The target was a bacterial NYN domain-containing protein, or possibly a single domain of it. The binding site combined a helix, neighbouring strands and a long loop.

Target sequence: MATLWIIDAYNFIRQSRRFSELEAHDGPRGRRAALEWLGKFTAKTGERVSVVFDAYSGLHDKMLEERYRGLTVFSSRGGYTADEEIIAMVKQNRERAVVISSDRAILEAAIKAGASILKSDEFERELAKILQEEPSDKGDEEIQARARRRRTKGRAFQPPKEKKKALALLRKYQ

The starting design was a helical minibinder of 81 residues: MSKEEVIEEMIELAKRAAESKDKEERAKLAKEIYRVLKNKFREVEGDEDRFRVFELIVKIAQGDESALRRLLELLEELAKQ

Predicted structure:
């Protein structure tokens, strides 16, 4: 019955100016910084957060998981993408699931499977408000997020109903 | 089982993986190290070190050979604590 936030990890990192810059410089550092920041959200709100990384190239036959900073961090099974694992998690959680990604195919599949959705940049902005971070980088982040969305070109897929529920769930902490 | 015994079990598995030339055997050994991590290493180390071991296990399963050496270095460091 509790909400489960399911984060497409690399999409979230790459859509974030701050974490994408750290990842480009030092991949493990960028991932750690993103997880640390998401951990602040779980610590403040008690929300259940799963973060899904891609391990498609591996030979392991099970999704691997570990706890970190109050999160559950998953690596996909060998031969499976993070997308495929996220959709499987949505099917188990249905309306309790909220998927965080800016990948249109993932968002469409998540909605079809019954989840709410929110784009990665929108989620980051809402979390910054919850964590009471300074907005001095807000203009730069919005510009970078808009440019990044334009680079992937295609219509923004944002069904208002499924997004509205995700936003309402976050805004109760503000 | 003591912290040192758990770490030594993981070191032994990692050494066997480092000696293997078979990617499938290395992935299987990575999964064995993962089971030790989940079943025996809990509550032994801080969240950070446990997660670093986990990340290296995943990389080993993906065929990253340098991750084996890095895992051995980390485990040997942890054993000294």
């Amino acid at each position: 019955m509790a909400t489960l936030w399911i984060i497409d990890a690399y999409n979230f990192i790459r859509q974030s100016r701050r974490f994408s810059e750290l990842e480009a410089h030092d991949g493990p550092r960028g991932r750690r910084a993103a997880l640390e920041w998401l951990g602040k959200f779980t610590a403040k709100t008690g929300e259940r957060v799963s973060v899904v990384f891609d391990a498609y190239s591996g030979l392991h036959d099970k999704m691997l998981e570990e706890r970190y900073r109050g999160l559950t961090v998953f690596s996909s099974r060998g031969g499976y993408t993070a997308d495929e694992e996220i959709i499987a998690m949505v099917k188990q959680n249905r309306e309790r699931a909220v998927v965080i990604s800016s990948d249109r195919a993932i968002l469409e599949a998540a909605i079809k499977a019954g989840a709410s959705i929110l784009k990665s940049d929108e989620f980051e902005r809402e979390l910054a408000k919850i964590l009471q971070e300074e907005p001095s980088d807000k203009g730069d982040e919005e510009i970078q997020a808009r440019a990044r969305r334009r680079r992937t070109k295609g219509r923004a897929f944002q069904p208002p109903k499924e997004k509205k529920k995700a936003l309402a769930l976050l805004r109760k902490y503000q | 089982m003591s912290k040192e015994e758990v770490i030594e079990e993981m070191i032994e598995l990692a050494k066997r993986a480092a000696e293997s030339k078979d990617k499938e055997e290395r992935a299987k050994l990575a999964k064995e190290i993962y089971r030790v991590l989940k079943n025996k290493f809990r509550e032994v180390e801080g969240d950070e070190d446990r997660f670093r071991v986990f990340e290296l296990i995943v990389k080993i399963a993906q065929g990253d050979e340098s991750a084996l050496r890095r895992l051995l270095e980390l485990l040997e460091e942890l054993a000294k604590q």

On the target, Arg31 to Glu36 formed the helical part of the site, Asp54 to Met63 the loop, and Leu64 to Tyr68, Val73 and Ser75 the strands. The binder faced it with its second and third helices. All structures and binding outcomes here were predicted by computer, and none was measured. Each step mutated the best design so far, called the baseline, and was compared with it.

The first step was D47E, in the binder's third helix, where Asp47 hydrogen-bonded to the backbone of target Arg69. Predicted affinity was higher, and the variant became the baseline. Glu47 kept that bond, packed against target Tyr68 and formed a salt bridge with Arg69. The extra methylene probably supplied the reach, although the salt bridge did not persist in later models.

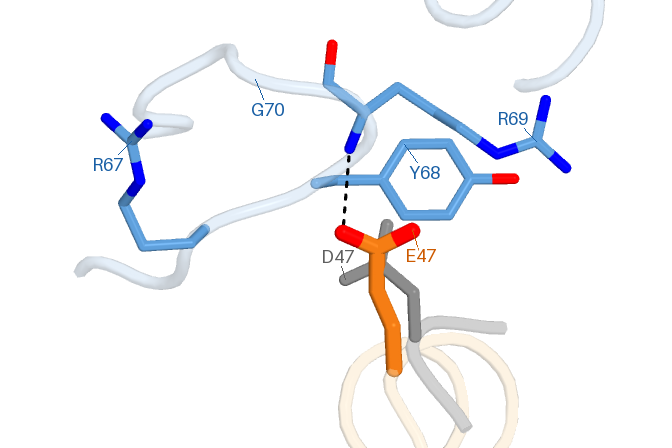
D47E beside target Arg67, Tyr68, Arg69 and Gly70, with the old side chain in gray, the new one in orange and target residues in blue. Dashes in these pictures mark polar contacts in a single prediction; a bond that most other predictions lack is treated as absent in the text.

Step 2, E55Y, replaced a third-helix glutamate that formed a salt bridge with target Arg32. The variant ranked lower and was dropped. Tyr55 lay against target Pro28 and Arg31 and hydrogen-bonded to the latter, while binder Gln62 lost its hydrogen bond to target Ser57. A neutral ring was apparently a poor exchange for an acid facing arginines.

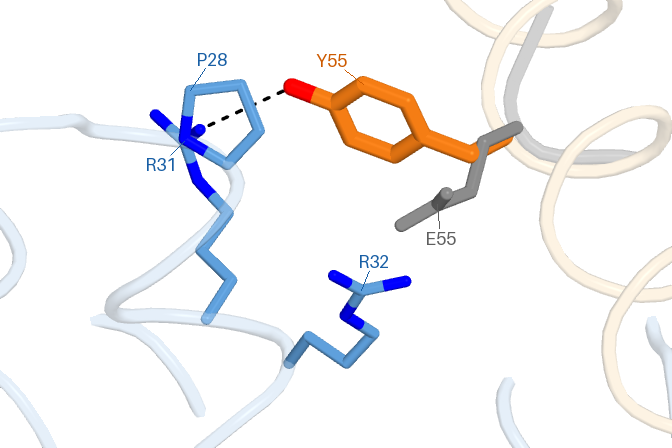
E55Y with target Pro28, Arg31 and Arg32.

In step 3, R50P removed the salt bridge between binder Arg50 and target Glu66. It ranked far lower, and no reliable complex was predicted. Proline lacks a backbone amide hydrogen, so it may have distorted the third helix as well as removing the charge.

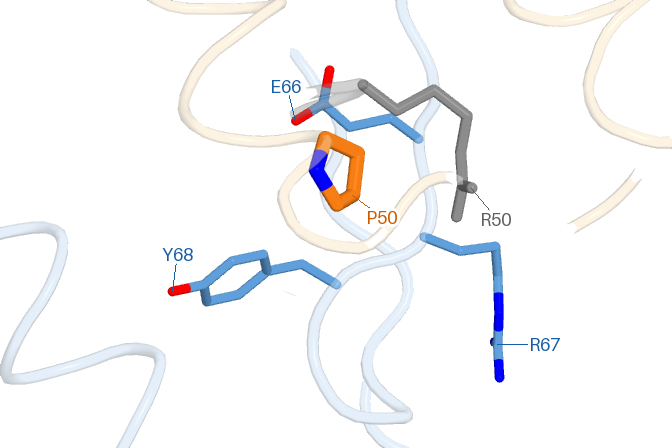
R50P with target Glu66, Arg67 and Tyr68.

Step 4 introduced F54E. Binder Phe54 had rested on target Leu64, Glu65 and Glu66. Predicted affinity fell sharply, and the binder's placement became uncertain. The likely cause was the loss of a large nonpolar surface, compounded by placing a negative charge beside the target's glutamates.

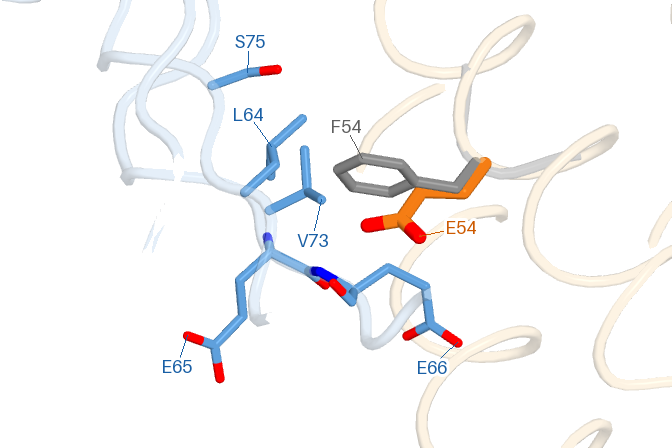
F54E, laid onto the earlier design's pose, with target Leu64, Glu65, Glu66, Val73 and Ser75.

Step 5 combined R42N, E55Q and Q62Y. Binder Arg42 and Glu55 formed salt bridges with target Glu66 and Arg32, respectively, and binder Gln62 contacted Ala55, Ser57 and Gly58 in the target loop. The combination ranked far below the baseline, with no dependable binding geometry. Lost charge pairing and a bulky ring at the loop were both plausible causes, but could not be separated.

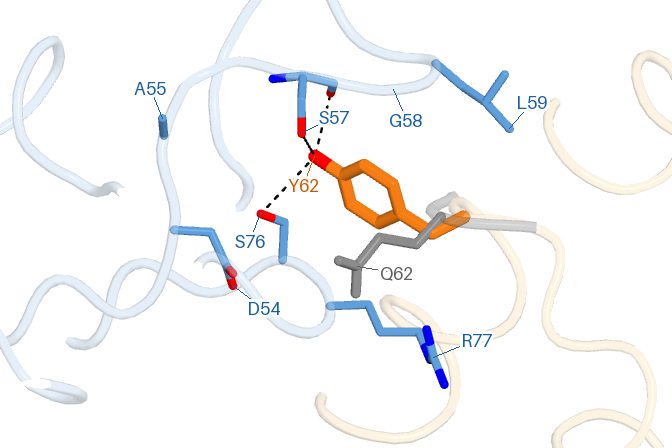
Q62Y near target Asp54, Ala55, Ser57, Gly58 and Leu59.

Y34L, F51M and F54Y made up step 6. Binder Tyr34, in the second helix, packed against target Leu64 and hydrogen-bonded to the Glu65 backbone. Binder Phe51 sat among target Arg32, Leu35, Glu66, Tyr68 and Val73, and Phe54 covered the target strand. Predicted affinity was much lower, and the complex could not be modelled with confidence. Reshaping these aromatic residues together probably spoiled their fit.

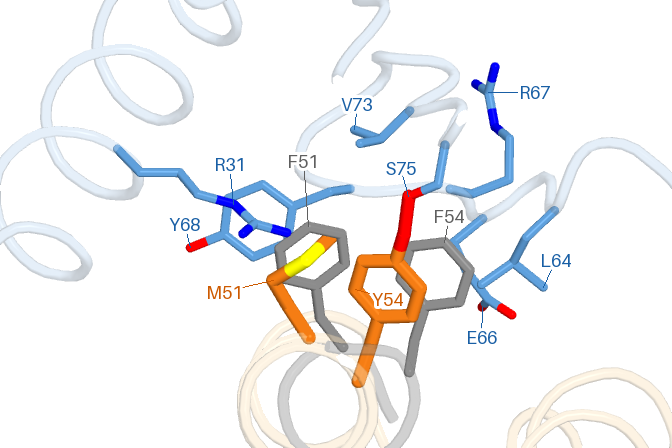
F51M and F54Y with target Arg31, Leu64, Glu66, Tyr68, Val73 and Ser75.

Step 7 tested E48L. Binder Glu48 formed salt bridges with target Arg32 and Arg69 and hydrogen-bonded to Tyr68, although it also lay near the like-charged Glu36. The variant ranked far lower and had no trustworthy pose. Leucine can make none of these polar interactions, which presumably outweighed any relief from repulsion.

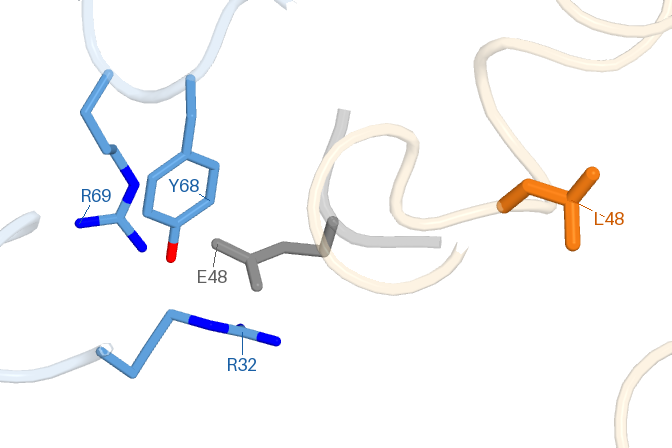
E48L, laid onto the earlier design's pose, with target Arg32, Tyr68 and Arg69.

Step 8 brought together A27V, Y34E and R42Y in the second helix. Binder Ala27 touched target Leu59, Tyr34 contacted target Leu64 and Glu65, and Arg42 paired with target Glu66. A large drop in predicted affinity followed, with no credible placement of the binder. Adding an acid and removing a base opposite an acidic strand may have contributed, though no mutation was isolated.

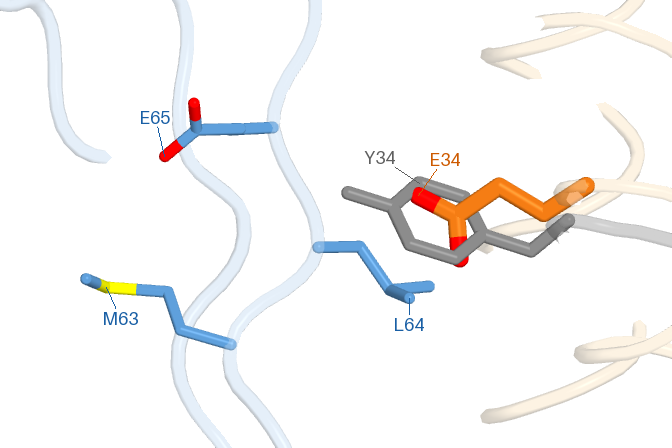
Y34E with target Met63, Leu64 and Glu65.

Step 9, K31E, reversed the charge of a second-helix lysine that formed a salt bridge with target Asp61. The variant ranked higher and was adopted as the baseline. Glu31 packed against target His60 and hydrogen-bonded to the Asp61 backbone, despite sitting near that residue's negative charge. Binder Lys59 also no longer lay close to target Arg31. Close contact with the loop seemed to matter more than the original charge pair.

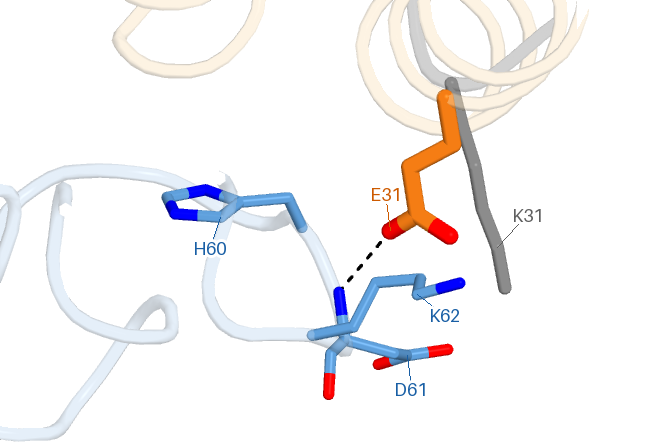
K31E with target His60, Asp61 and Lys62.

In step 10, E47V replaced the binder glutamate that contacted target Tyr68 and the Arg69 backbone. Predicted affinity was far lower. Val47 made no consistent contact, and binder Arg42 lost its salt bridge with target Glu66. Valine was probably too short to reach Tyr68, and its side chain cannot form hydrogen bonds.

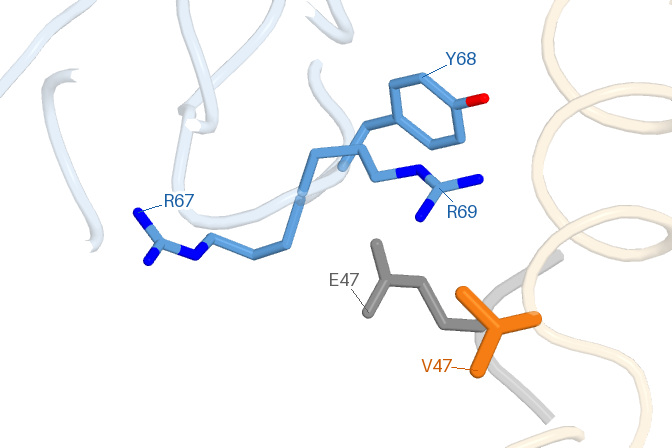
E47V with target Arg67, Tyr68 and Arg69.

Step 11 applied E48D, R50Q and A61V. Binder Glu48 engaged target Arg32, Tyr68 and Arg69, while Arg50 only grazed target Glu66 in this baseline. Binder Ala61 touched target His60 and shared a backbone hydrogen bond with Leu59. The set ranked much lower. Asp48 retained only the Arg69 salt bridge, and Gln50 remained marginal. Val61 packed against target His60 and Leu64 but lost the backbone bond, and binder Glu31 and Gln62 lost their hydrogen bonds to the loop. Both the shorter acid and crowding at the loop may have been responsible.

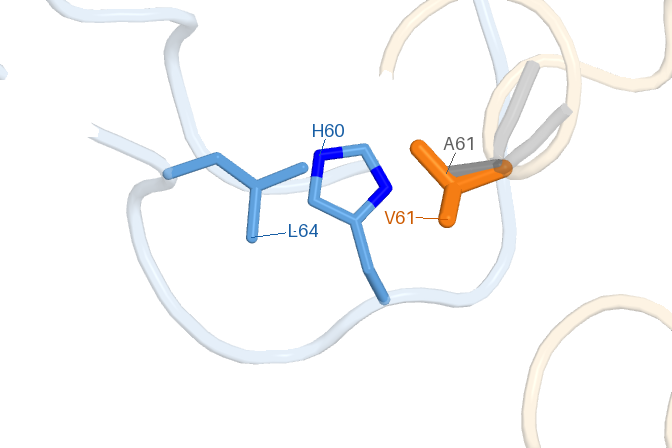
A61V with target His60 and Leu64.

Step 12 comprised E24Q, E31A and F54Y. Binder Glu24 brushed target Leu59, Glu31 contacted target His60 and Asp61, and Phe54 lay along target Leu64 to Glu66. The result ranked far beneath the baseline. Gln24 made no stable contact, and Ala31 touched target Leu59 instead. Tyr54 kept its packing and added hydrogen bonds to target Leu64, Val73 and Ser75. However, binder Ala61 shifted from target Leu59 and His60 to Ser57, and Gln62 lost its bond to Ser57. The disturbed loop contacts may have outweighed the new hydrogen bonds.

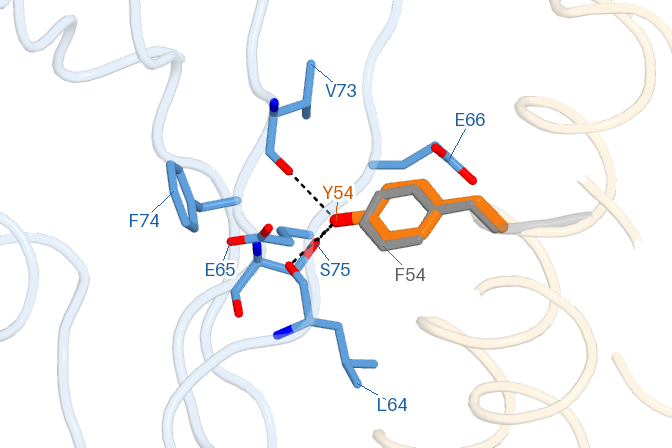
F54Y with target Leu64, Glu65, Glu66, Val73, Phe74 and Ser75.

Step 13 repeated E55Y on the updated baseline, in which binder Glu55 formed salt bridges with both target Arg31 and Arg32. Predicted affinity was again lower. Tyr55 contacted target Pro28 and Arg31 as before, supporting the inference that this position benefited from a negative charge.

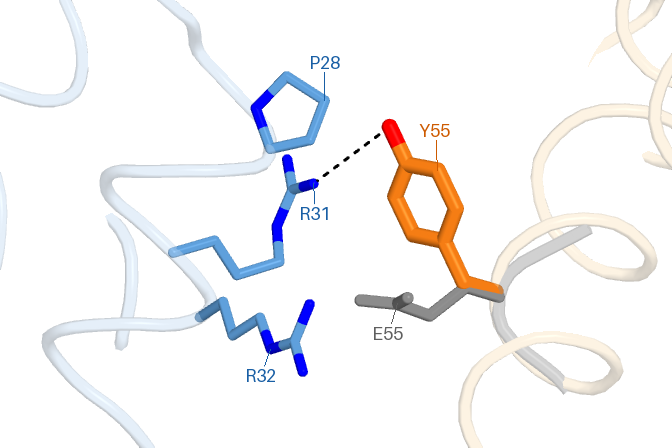
E55Y beside target Pro28, Arg31 and Arg32.

Step 14 revisited E48L, with binder Glu48 still engaging target Arg32, Tyr68 and Arg69. It ranked lower, by a smaller margin than in step 7. Leu48 merely packed against Tyr68, binder Arg42 lost its pairing with target Glu66, and binder Lys59 approached the like-charged target Arg31. Nonpolar contact again appeared unable to replace the polar network.

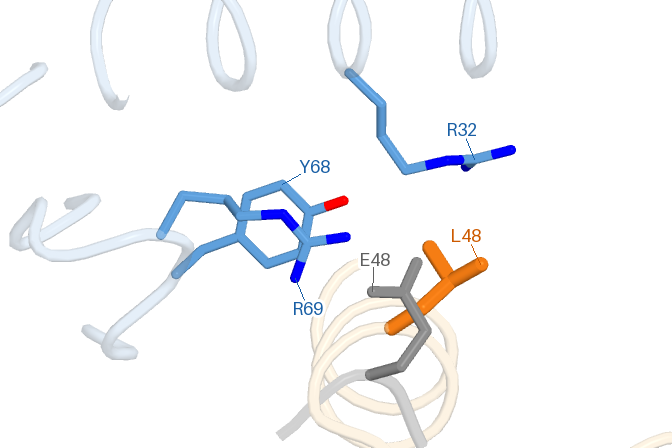
E48L beside target Arg32, Tyr68 and Arg69.

Step 15 introduced Y34A, K38A and V58I. Binder Tyr34 contacted target Leu64 and Glu65, Lys38 lightly touched Glu65, and Val58 packed against target Leu64 and Ser75. Predicted affinity dropped steeply. The alanines scarcely reached the target, and Ile58 retained only Ser75. Binder Arg42 and Phe51 lost contact with target Glu66, as did Gln62's hydrogen bond with target Ser57. The truncations plausibly loosened the grip on the strand, although an effect of Ile58 could not be excluded.

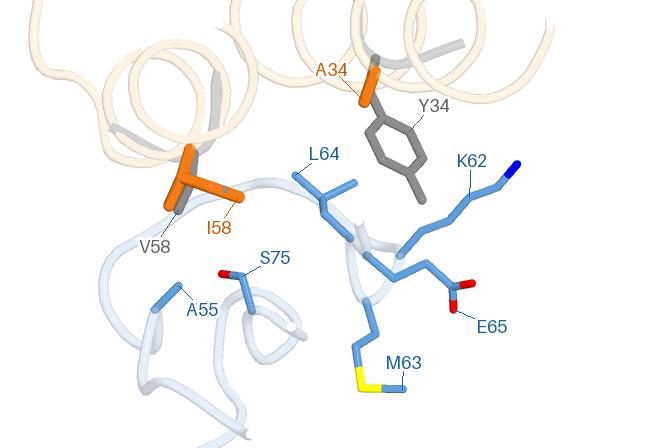
V58I and Y34A with target Ala55, Lys62, Met63, Leu64, Glu65 and Ser75.

Step 16 combined K3R, K23R and E31M. Binder Lys3, in the first helix, had no regular target contact, Lys23 in the second grazed target Leu59, and Glu31 contacted target His60 and Asp61. This variant ranked higher and became the baseline. Arg3 stayed out of the interface, whereas Arg23 packed against target Leu59 and hydrogen-bonded to the Ser57 backbone. Met31 gave up the Asp61 backbone bond but lay against target His60 and Leu64 without the charge repulsion. Better coverage of the loop probably explained the gain, even with binder Lys59 back near target Arg31, but the individual contributions were unresolved.

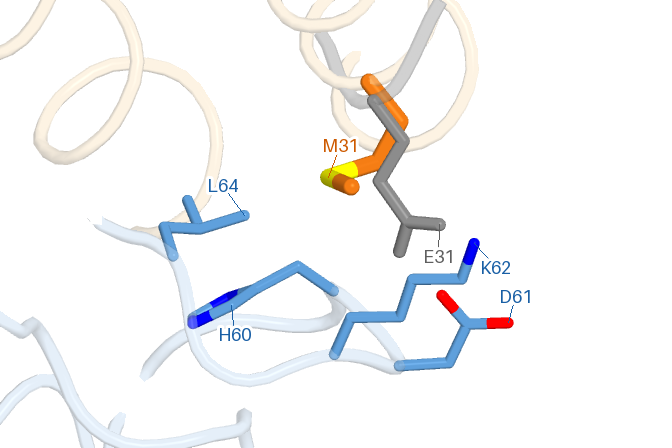
E31M with target His60, Asp61, Lys62 and Leu64.

Step 17, I60T, altered a third-helix residue with no lasting target contact. Predicted affinity was essentially unchanged, and the baseline was retained. Thr60 likewise stayed clear of the target, which probably explained the indifference.

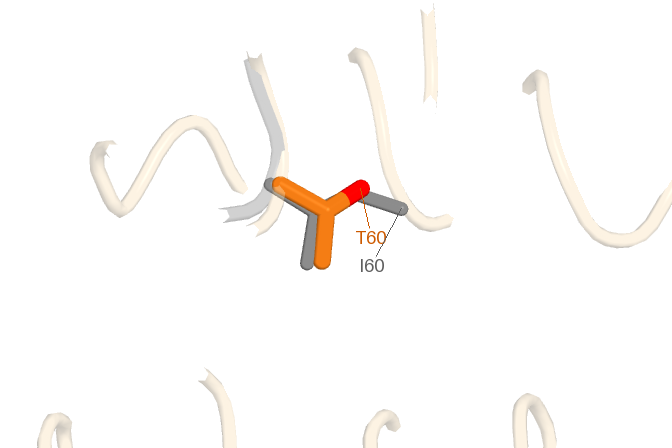
I60T, with no target residue close enough to be drawn.

Step 18 applied Y34I, E47A and F51L. Binder Tyr34 contacted target Leu64 and Glu65, Glu47 reached target Tyr68 and Arg69, and Phe51 sat between the target's helix and strands. The variant ranked far lower, and no reliable pose emerged. Every replacement was smaller, so a combined loss of packing and hydrogen bonding was the likely cause.

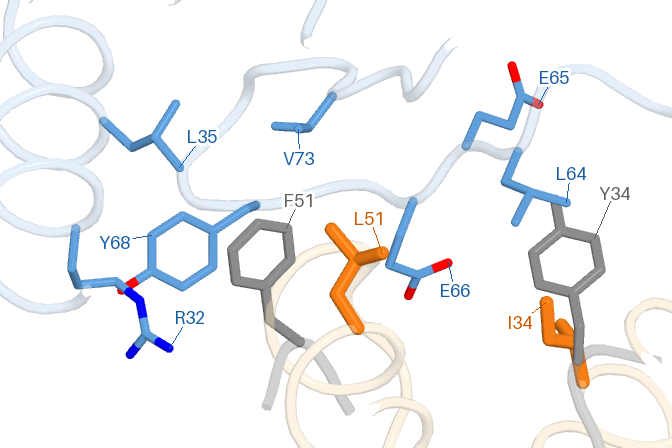
F51L and Y34I, laid onto the earlier design's pose, with target Arg32, Leu35, Leu64, Glu65, Glu66, Tyr68 and Val73.

The best design was the baseline from step 16, which differed from the start by K3R, K23R, K31M and D47E. It ranked far higher than the starting design, and its interface was predicted with confidence.

Final sequence: MSREEVIEEMIELAKRAAESKDREERAKLAMEIYRVLKNKFREVEGEEDRFRVFELIVKIAQGDESALRRLLELLEELAKQ

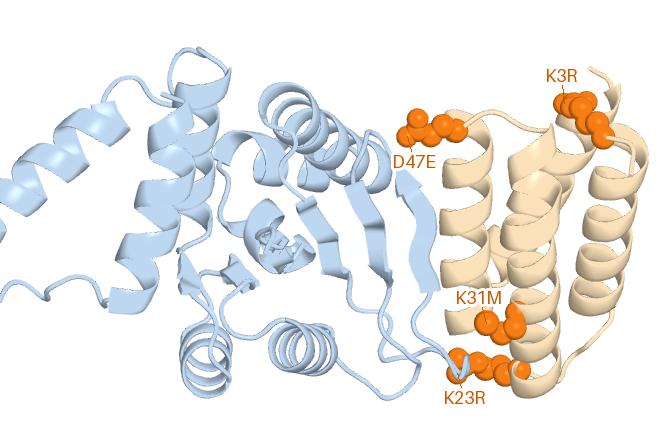
The final complex, with the target in pale blue, the binder in pale orange and side chains that differ from the start as orange spheres.

Overall, the predictions favored an aromatic centre on the binder: Phe54 and Tyr34 along target Leu64 to Glu66, and Phe51 between the target's helix and strands. Only Phe54 was mutated alone, so support for the others came from contacts and combined mutations. Beside this centre, they favored glutamates at binder positions 47, 48 and 55, facing target Tyr68, Arg69 and Arg32. Binder Lys38, Arg42 and Arg50 complemented target Glu66.

At the target loop, the preferred design used long side chains, with Arg23 reaching target Ser57 and Leu59 and Met31 covering His60 and Leu64. It also kept binder Ala27 and Ala61 small and Gln62 hydrogen-bonded to target Ser57. The predictions argued against proline at position 50, an acid at 54, nonpolar or aromatic replacements for the glutamates at 47, 48 and 55, and shrinking several central side chains at once.